Mutating a nanobody against a Sphingosinicellaceae zinc-binding domain protein

The target is a zinc-binding domain-containing protein from Sphingosinicellaceae, and the sequence here may be just one domain of it. The site combines helices, loops and short stretches of strand, offering both hydrophobic side chains and exposed backbone.

Target sequence: MPERKFPDTWVHQHRVHDAGLLGYTVELTCPGCGRVRGFDPYALWWLFEQRGWDDRLKHVPRRFRCTPCYIARRRVVRPTLRITNDPATDDTLKRPDALTWKKSVKRRQT

Starting nanobody (VHH): QVQLQESGGGLVQAGGSLRLSCAASGRTDSIYSVGWFRQAPGKEREFVAAISWRGSSTNYADSVKGRFTISRDNAKNTVYLQMNSLKPEDTAVYYCAARSFSNRAGYYAYWGQGTQVTVSS

Predicted complex (target, then binder):
């Protein structure tokens, strides 16, 4: 099994798009109940692109809440984030097509 | 579809340097990122460094930060791992691996044969 630990400093300096460039899963964990969602990086990037959201990884958690914790405790609980080499487990988001991704890489290279 | 060939391994004294190369051939336009991994005898394979095939994103394992540098030469379809300040615990077989857009996150579909790096004290 590949090594799964990545430095916190990488997360603070990078974007969802960078996770896509390297093929990393973006994992969100609820600190309240331990619920884990592993997002495919291309699909997560596409969601942020379609919404016009800043895709810096340090800002990703603010777009999510833990629904079980809200229902059980009436509290908005934001996830913590790490990147991993584990397979993505969330199936609620769709990837962009490959051309859309390829164009995004050219655009960001400037 | 993609073939990877490592080179540059060998024997070096602690504190020394080596540069590994990973030459890609075949359908190299399908490559999205290349990673270096290593495996010492009796240990699990571990991540070392990765670089995007396009763009400018890199990542390093904590154990190699500041000592190893991954880079790429687009004209040669080659990825390099510059290893400085080598330690005996860096001794391992080093593998390069590549992934495409269609691969699941965390999965590398293509692997080289490996090159031995031995760091003596």
């Amino acid at each position: 099994m590949p090594e799964r630990k990545f430095p916190d400093t990488w997360v603070h300096q990078h974007r969802v798009h960078d996770a896509g460039l390297l093929g990393y899963t973006v994992e969100l964990t609820c600190p309240g109940c331990g619920r884990v969602r592993g997002f495919d990086p291309y699909a997560l990037w596409w969601l942020f692109e379609q919404r016009g959201w800043d895709d810096r990884l340090k800002h990703v958690p603010r777009r999510f809440r833990c629904t079980p914790c809200y229902i059980a405790r009436r509290r908005v609980v934001r996830p913590t984030l790490r990147i991993t080499n584990d397979p993505a487990t969330d199936d609620t988001l769709k990837r962009p097509d490959a051309l859309t991704w390829k164009k995004s890489v050219k655009r960001r290279q400037t | 579809q993609v073939q990877l060939q490592e080179s540059g391994g060998g024997l070096v004294q602690a504190g020394g340097s080596l540069r590994l190369s990973c030459a890609a051939s075949g359908r190299t336009d399908s490559i999205y990122s290349v990673g270096w991994f290593r495996q010492a005898p009796g240990k699990e394979r571990e991540f070392v460094a990765a670089i995007s095939w396009r763009g400018s994103s890199t990542n390093y394992a904590d154990s190699v930060k500041g000592r190893f540098t991954i880079s790429r030469d687009n004209a040669k379809n080659t990825v390099y791992l510059q290893m400085n300040s080598l330690k005996p615990e860096d001794t391992a077989v080093y593998y390069c691996a590549a992934r495409s857009f269609s691969n699941r996150a965390g999965y590398y579909a293509y692997w080289g044969q490996g090159t031995q790096v031995t760091v003596s004290s």

All structures and binding effects described here come from computation, with nothing measured. Numbering runs sequentially along each chain and follows no antibody scheme.

At the start, the nanobody's CDR1 and CDR2 sit against target L21 and L22, with CDR2 also reaching F6, W10 and Y24. CDR3 hydrogen-bonds to the target backbone at L22 and G23 and sets its F101 among target Y42, R95, A98 and W101. Each round mutates the template, meaning the best design so far, and is compared with it. Mutated positions always belong to the nanobody.

Round 1. The mutation is G to N at position 55 in CDR2, where the glycine just grazes target V105 and Q109. Predicted affinity decreases sharply. No reliable complex emerges, so there are no new contacts to inspect. The loop may need a backbone shape that glycine adopts more easily than other residues.

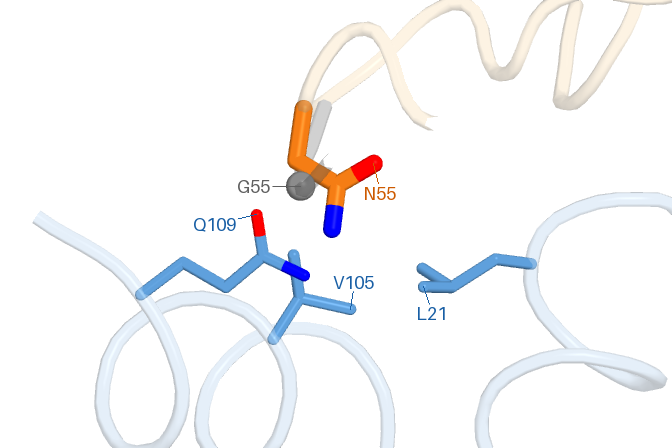
G to N at position 55 near target L21, V105 and Q109, with the old residue gray, the new one orange and target residues blue. The close-ups each come from a single predicted structure, whose polar contacts are dashed; a bond that most other predictions lack is treated as absent in the text.

Round 2. Y to H at position 108 changes a CDR3 tyrosine in faint contact with target L22. The variant scores far below the template, and its placement on the target is uncertain. That faint contact hardly explains the drop, though the larger ring might help support CDR3.

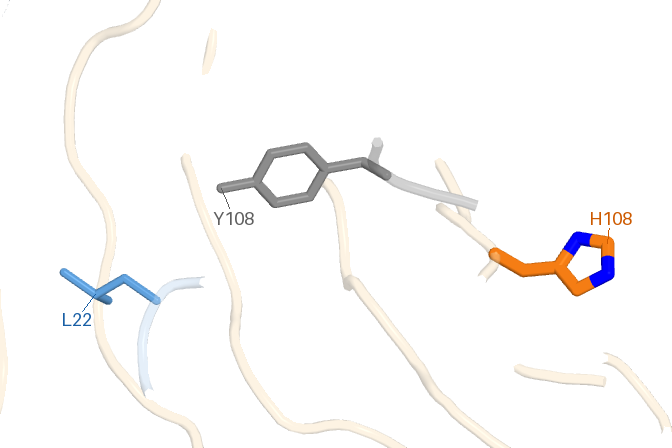
Y to H at position 108, overlaid on the template's pose beside target L22.

Round 3. G to D at position 55 puts an acid in place of the glycine bordering target V105 and Q109. It underperforms badly in silico, with no dependable binding geometry. Since neutral asparagine also fails, losing glycine probably matters more than adding charge.

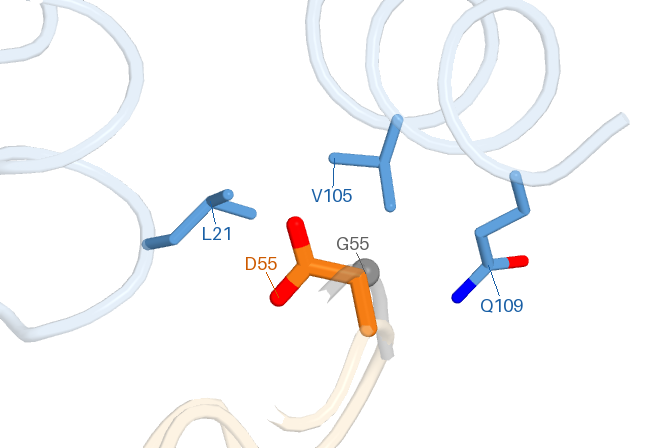
G to D at position 55, with target L21, V105 and Q109.

Round 4. Two CDR1 mutations come together, Y to V at position 32 and S to A at position 33. The tyrosine rests on target W101, while the serine lies against target L22 and hydrogen-bonds to its backbone. Predicted affinity increases, and the pair enters the template. V32 only skims target L21 and Y42, and A33 stays against L22 without the hydrogen bond. A methyl group may suit that leucine well, but neither mutation can be credited alone.

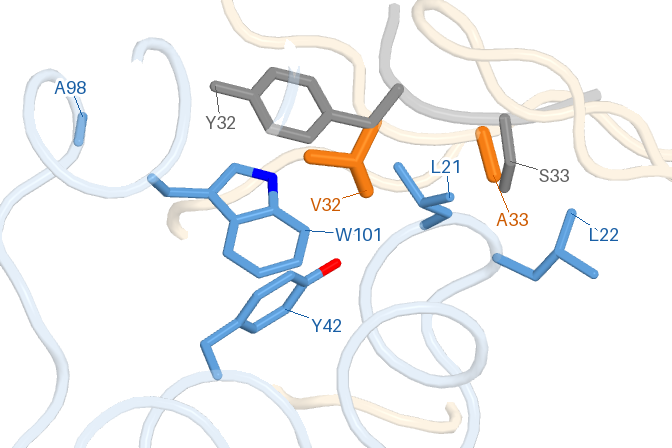
Y to V at position 32 and S to A at position 33, with target L21, L22, Y42 and W101.

Round 5. A to V at position 33 is paired with S to T at position 52 in CDR2. The old residues sit against target L22 and L21, respectively. This variant is expected to be a much weaker binder, and it cannot be placed with confidence. Both new side chains branch close to the backbone, so either or both could crowd the leucines.

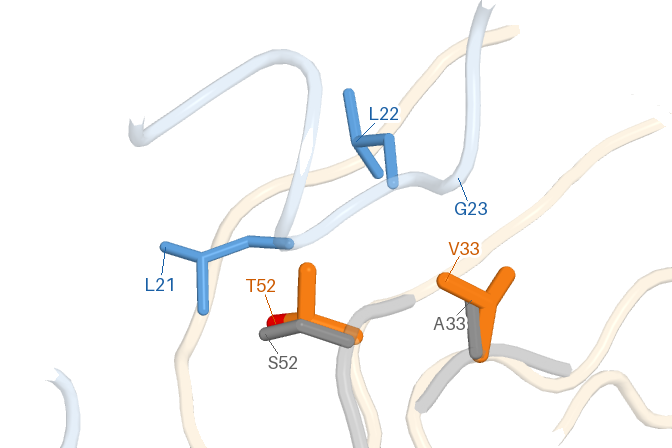
A to V at position 33 and S to T at position 52, with target L21, L22 and G23.

Round 6. D to N at position 29 neutralizes a CDR1 residue that brushes target K102. Predicted affinity is essentially unchanged, so the template stays. N29 keeps the same marginal contact, and framework F47 picks up one with target E3. The charge at this peripheral position seems to matter little.

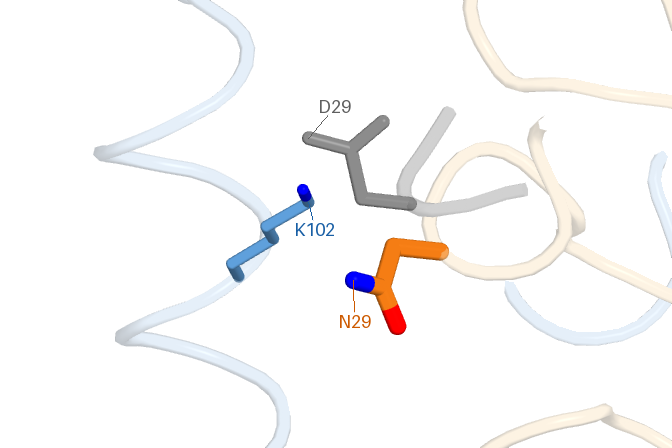
D to N at position 29, beside target K102.

Round 7. S to V at position 57 replaces a CDR2 serine lying against target L21 and L22. The variant scores far above the template and takes its place. V57 keeps both leucine contacts and also reaches target D18. The likely reason is that valine covers this largely hydrophobic helical surface more fully, without burying a hydroxyl against it.

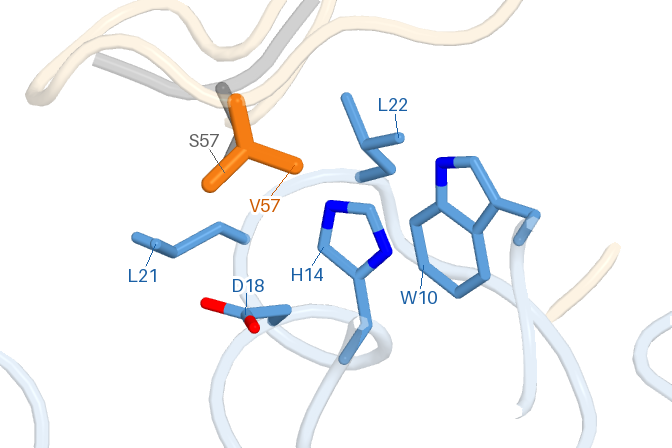
S to V at position 57, with target W10, H14, D18, L21 and L22.

Round 8. V to D at position 57 comes with N to A at position 59. The valine covers target D18, L21 and L22, and the asparagine nestles against target F6, W10 and Y24, hydrogen-bonding to the last. Predicted affinity decreases steeply, and no convincing complex remains. Aspartate would bring a negative charge next to D18 and the leucines, while alanine cannot make the hydrogen bond. Either could account for the loss.

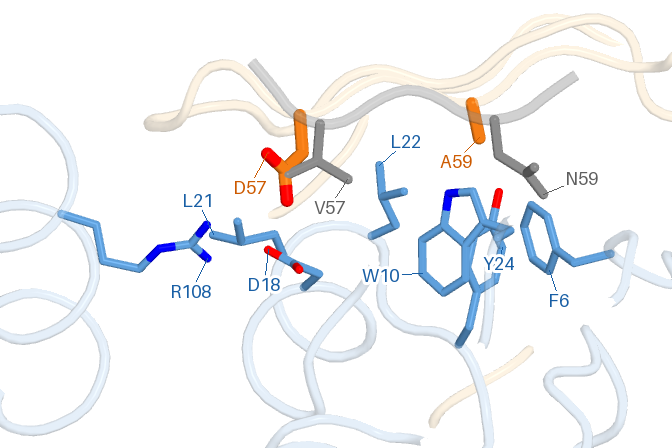
V to D at position 57 and N to A at position 59, with target F6, W10, D18, L21, L22 and Y24.

Round 9. R to N at position 54 shortens a CDR2 side chain that leans on target V105. The variant performs about level with the template in silico and is not kept. N54 only grazes target L21, V105 and Q109. Elsewhere, nanobody F101 gains contact with target P96, and V57 loses its packing against target L21. These shifts may cancel, or the arginine may contribute little.

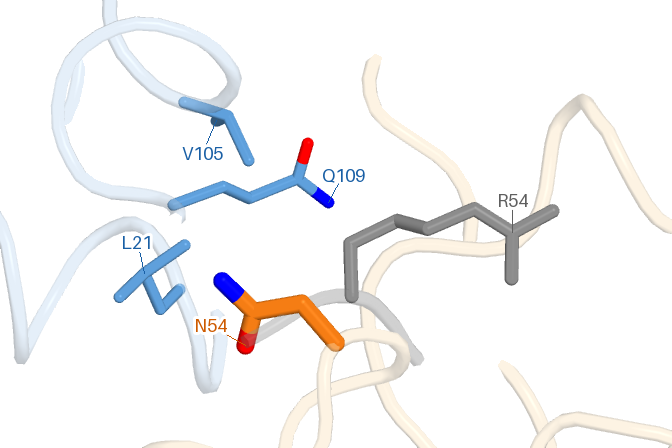
R to N at position 54, with target L21, V105 and Q109.

Round 10. The mutation is R to K at position 99 in CDR3. The arginine rests against target G23 and hydrogen-bonds to target N85 and the backbone of L22 and G23. Lysine outperforms it in silico and is carried forward. K99 preserves all those contacts, while nanobody F101 and Y108 gain packing against target R95 and N85, respectively. Perhaps the smaller charged tip satisfies the same partners while letting CDR3 settle closer.

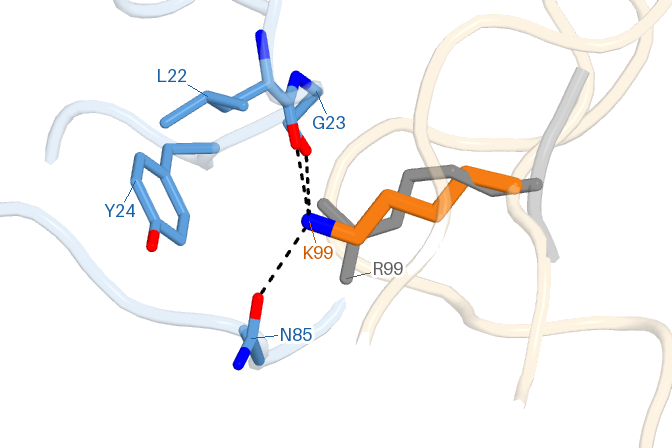
R to K at position 99, with target L22, G23, Y24 and N85.

Round 11. G to S at position 106 adds a side chain where the CDR3 backbone hydrogen-bonds to that of target G23. The variant is expected to be a weaker binder. S106 keeps that bond, adds others to the backbone of target G23 and D86, and contacts N85 and D86. However, the packing gained in round 10 disappears, as does the backbone bond between nanobody A105 and target A88. The local gains apparently cost the surrounding loop its fit.

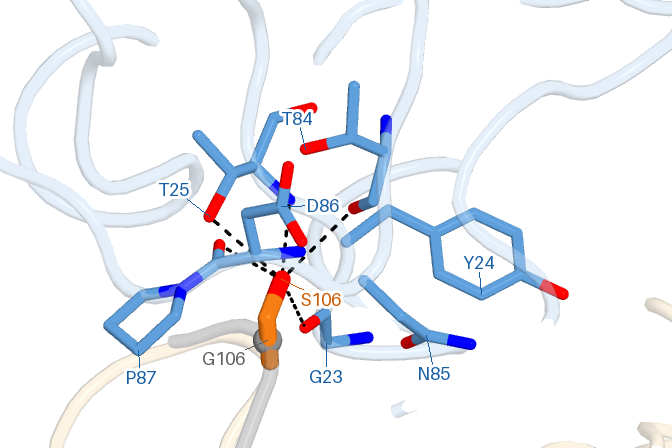
G to S at position 106, with target G23, T25, N85 and D86.

Round 12. R to K at position 104 alters a CDR3 residue lying on target P87. Predicted affinity holds about steady, and the template keeps its arginine. K104 makes only glancing contact with target P87, A88 and R95, which suggests that close packing here is dispensable.

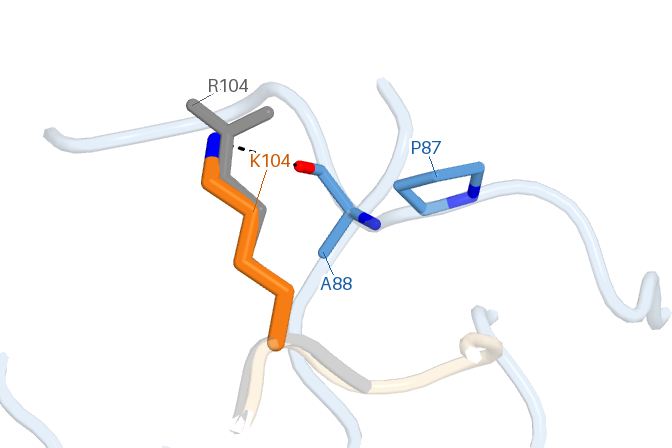
R to K at position 104, beside target P87 and A88.

Round 13. S to F at position 52 puts an aromatic ring where serine meets target L21. The variant scores below the template. F52 contacts target L21 and V105, but V57 loses its packing with target D18, and F101 with target R95. The bulk plausibly nudges the nanobody out of position, which is also compatible with the threonine variant in round 5.

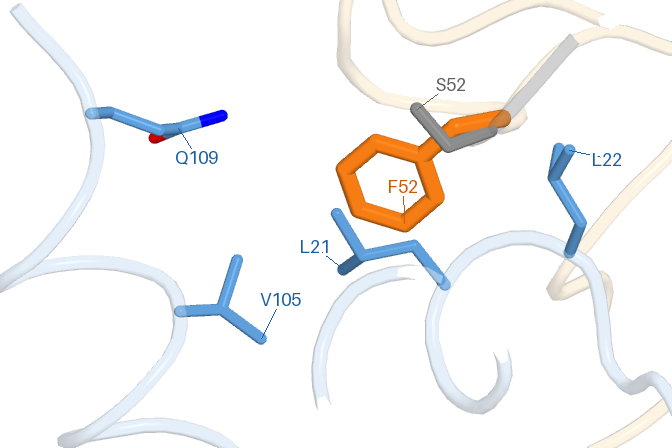
S to F at position 52, with target L21, L22, V105 and Q109.

Round 14. A to N at position 33 accompanies A to Q at position 105. A33 sits on target L22, while A105 in CDR3 fits against target D40 and P41 and hydrogen-bonds through its backbone to T25 and A88. The pair underperforms heavily in silico. N33 keeps the L22 contact and adds a bond to its backbone, and V32 gains packing with target Y42. Q105, however, is left with only loose contacts, G106 loses its bond to target G23, and Y108 its packing with target N85. This points toward glutamine unseating CDR3, although the two mutations are not tested separately.

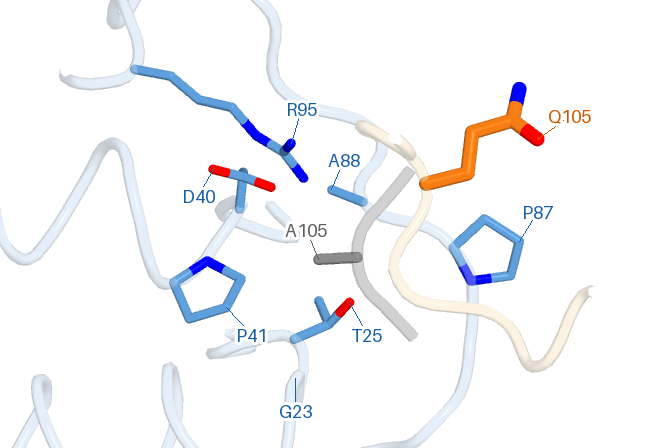
A to Q at position 105, with target T25, D40, P41, P87 and A88.

Round 15. A to M at position 33 is combined with K to V at position 99. The alanine contacts target L22, and the lysine bonds to target N85 and the backbone of L22 and G23. Predicted affinity decreases greatly, leaving no trustworthy pose. Valine's side chain cannot donate those hydrogen bonds, and methionine may be too large, but their shares of the loss are unknown.

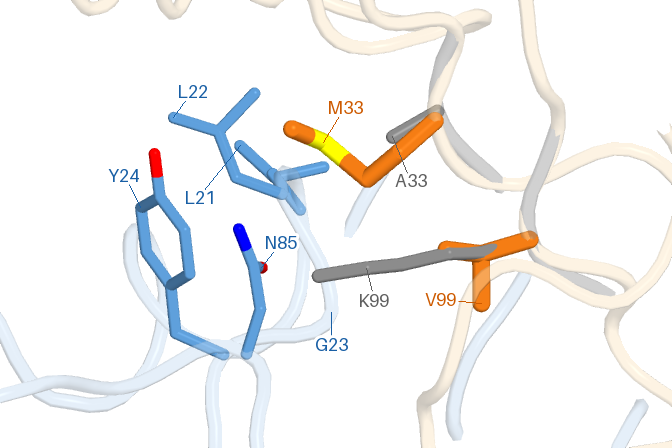
K to V at position 99 and A to M at position 33, overlaid on the template's pose near target L22, G23 and N85.

Round 16. V to F at position 32 goes with G to L at position 106. The valine skims target L21 and Y42, and the glycine shares a backbone hydrogen bond with target G23. The variant scores about even with the template and is not adopted. Both new side chains contact G23, and L106 also covers target T25 and P41, though the backbone bond is gone. Nanobody F101 loses its bond to target R95 and its packing with R95 and A98, while R104 comes near the like charge of R95. New hydrophobic contact may offset these costs.

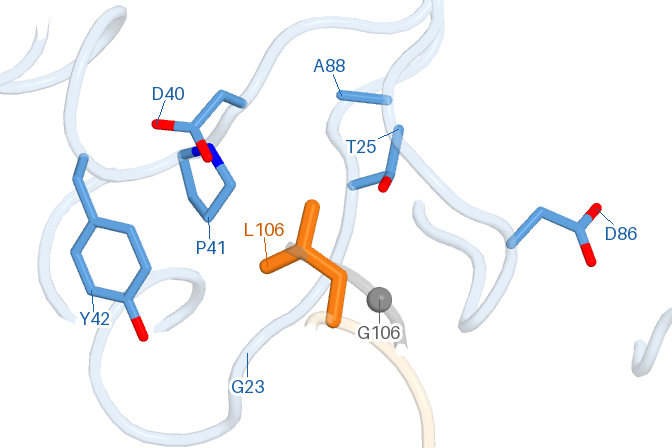
G to L at position 106, with target G23, T25, D40, P41 and Y42.

Round 17. V to T at position 32 introduces a hydroxyl where valine lightly touches target L21 and Y42. Predicted affinity barely moves, and the template stands. T32 brushes those residues and target G20, while F101 loses its packing with target R95. Such a loosely engaged position seems indifferent to the added polarity.

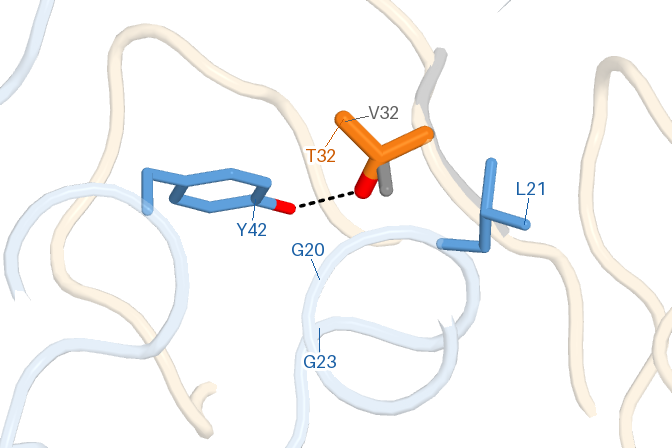
V to T at position 32, with target G20, L21, G23 and Y42.

The best design is the template from round 10. It carries Y to V at position 32, S to A at position 33, S to V at position 57 and R to K at position 99. Its interface is modelled with confidence, and it is expected to be a much stronger binder than the starting nanobody.

Final sequence: QVQLQESGGGLVQAGGSLRLSCAASGRTDSIVAVGWFRQAPGKEREFVAAISWRGSVTNYADSVKGRFTISRDNAKNTVYLQMNSLKPEDTAVYYCAAKSFSNRAGYYAYWGQGTQVTVSS

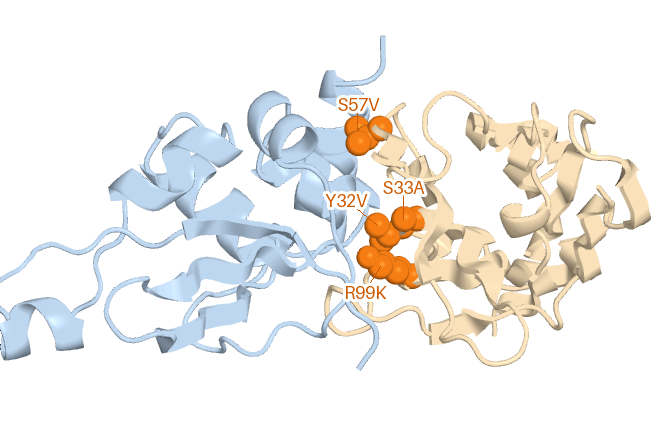
The final complex, with the target pale blue, the nanobody pale orange and the side chains that differ from the start as orange spheres.

For this target, the predictions favor compact side chains around its L21 and L22: hydrophobic valine at nanobody position 57, small serine at 52 and probably alanine at 33, which only ever changes alongside another residue. They prefer lysine to arginine at 99 for bonding to target N85 and the exposed backbone of L22 and G23. Nanobody N59 against the target's F6, W10 and Y24, aromatic F101 among its Y42, R95, A98 and W101, and small A105 beside its D40 and P41 also carry the modelled interface, though none is tested alone. Positions 29, 32, 54 and 104 tolerate the substitutions tried.

The predictions argue for keeping nanobody G55 and Y108 despite their modest contacts, and for avoiding bulk at 52 and serine at 106, whose extra hydrogen bonds come with losses elsewhere in CDR3. Less directly, the paired mutations warn against an acid at 57, larger residues at 33 or 105, and a side chain at 99 that cannot donate hydrogen bonds.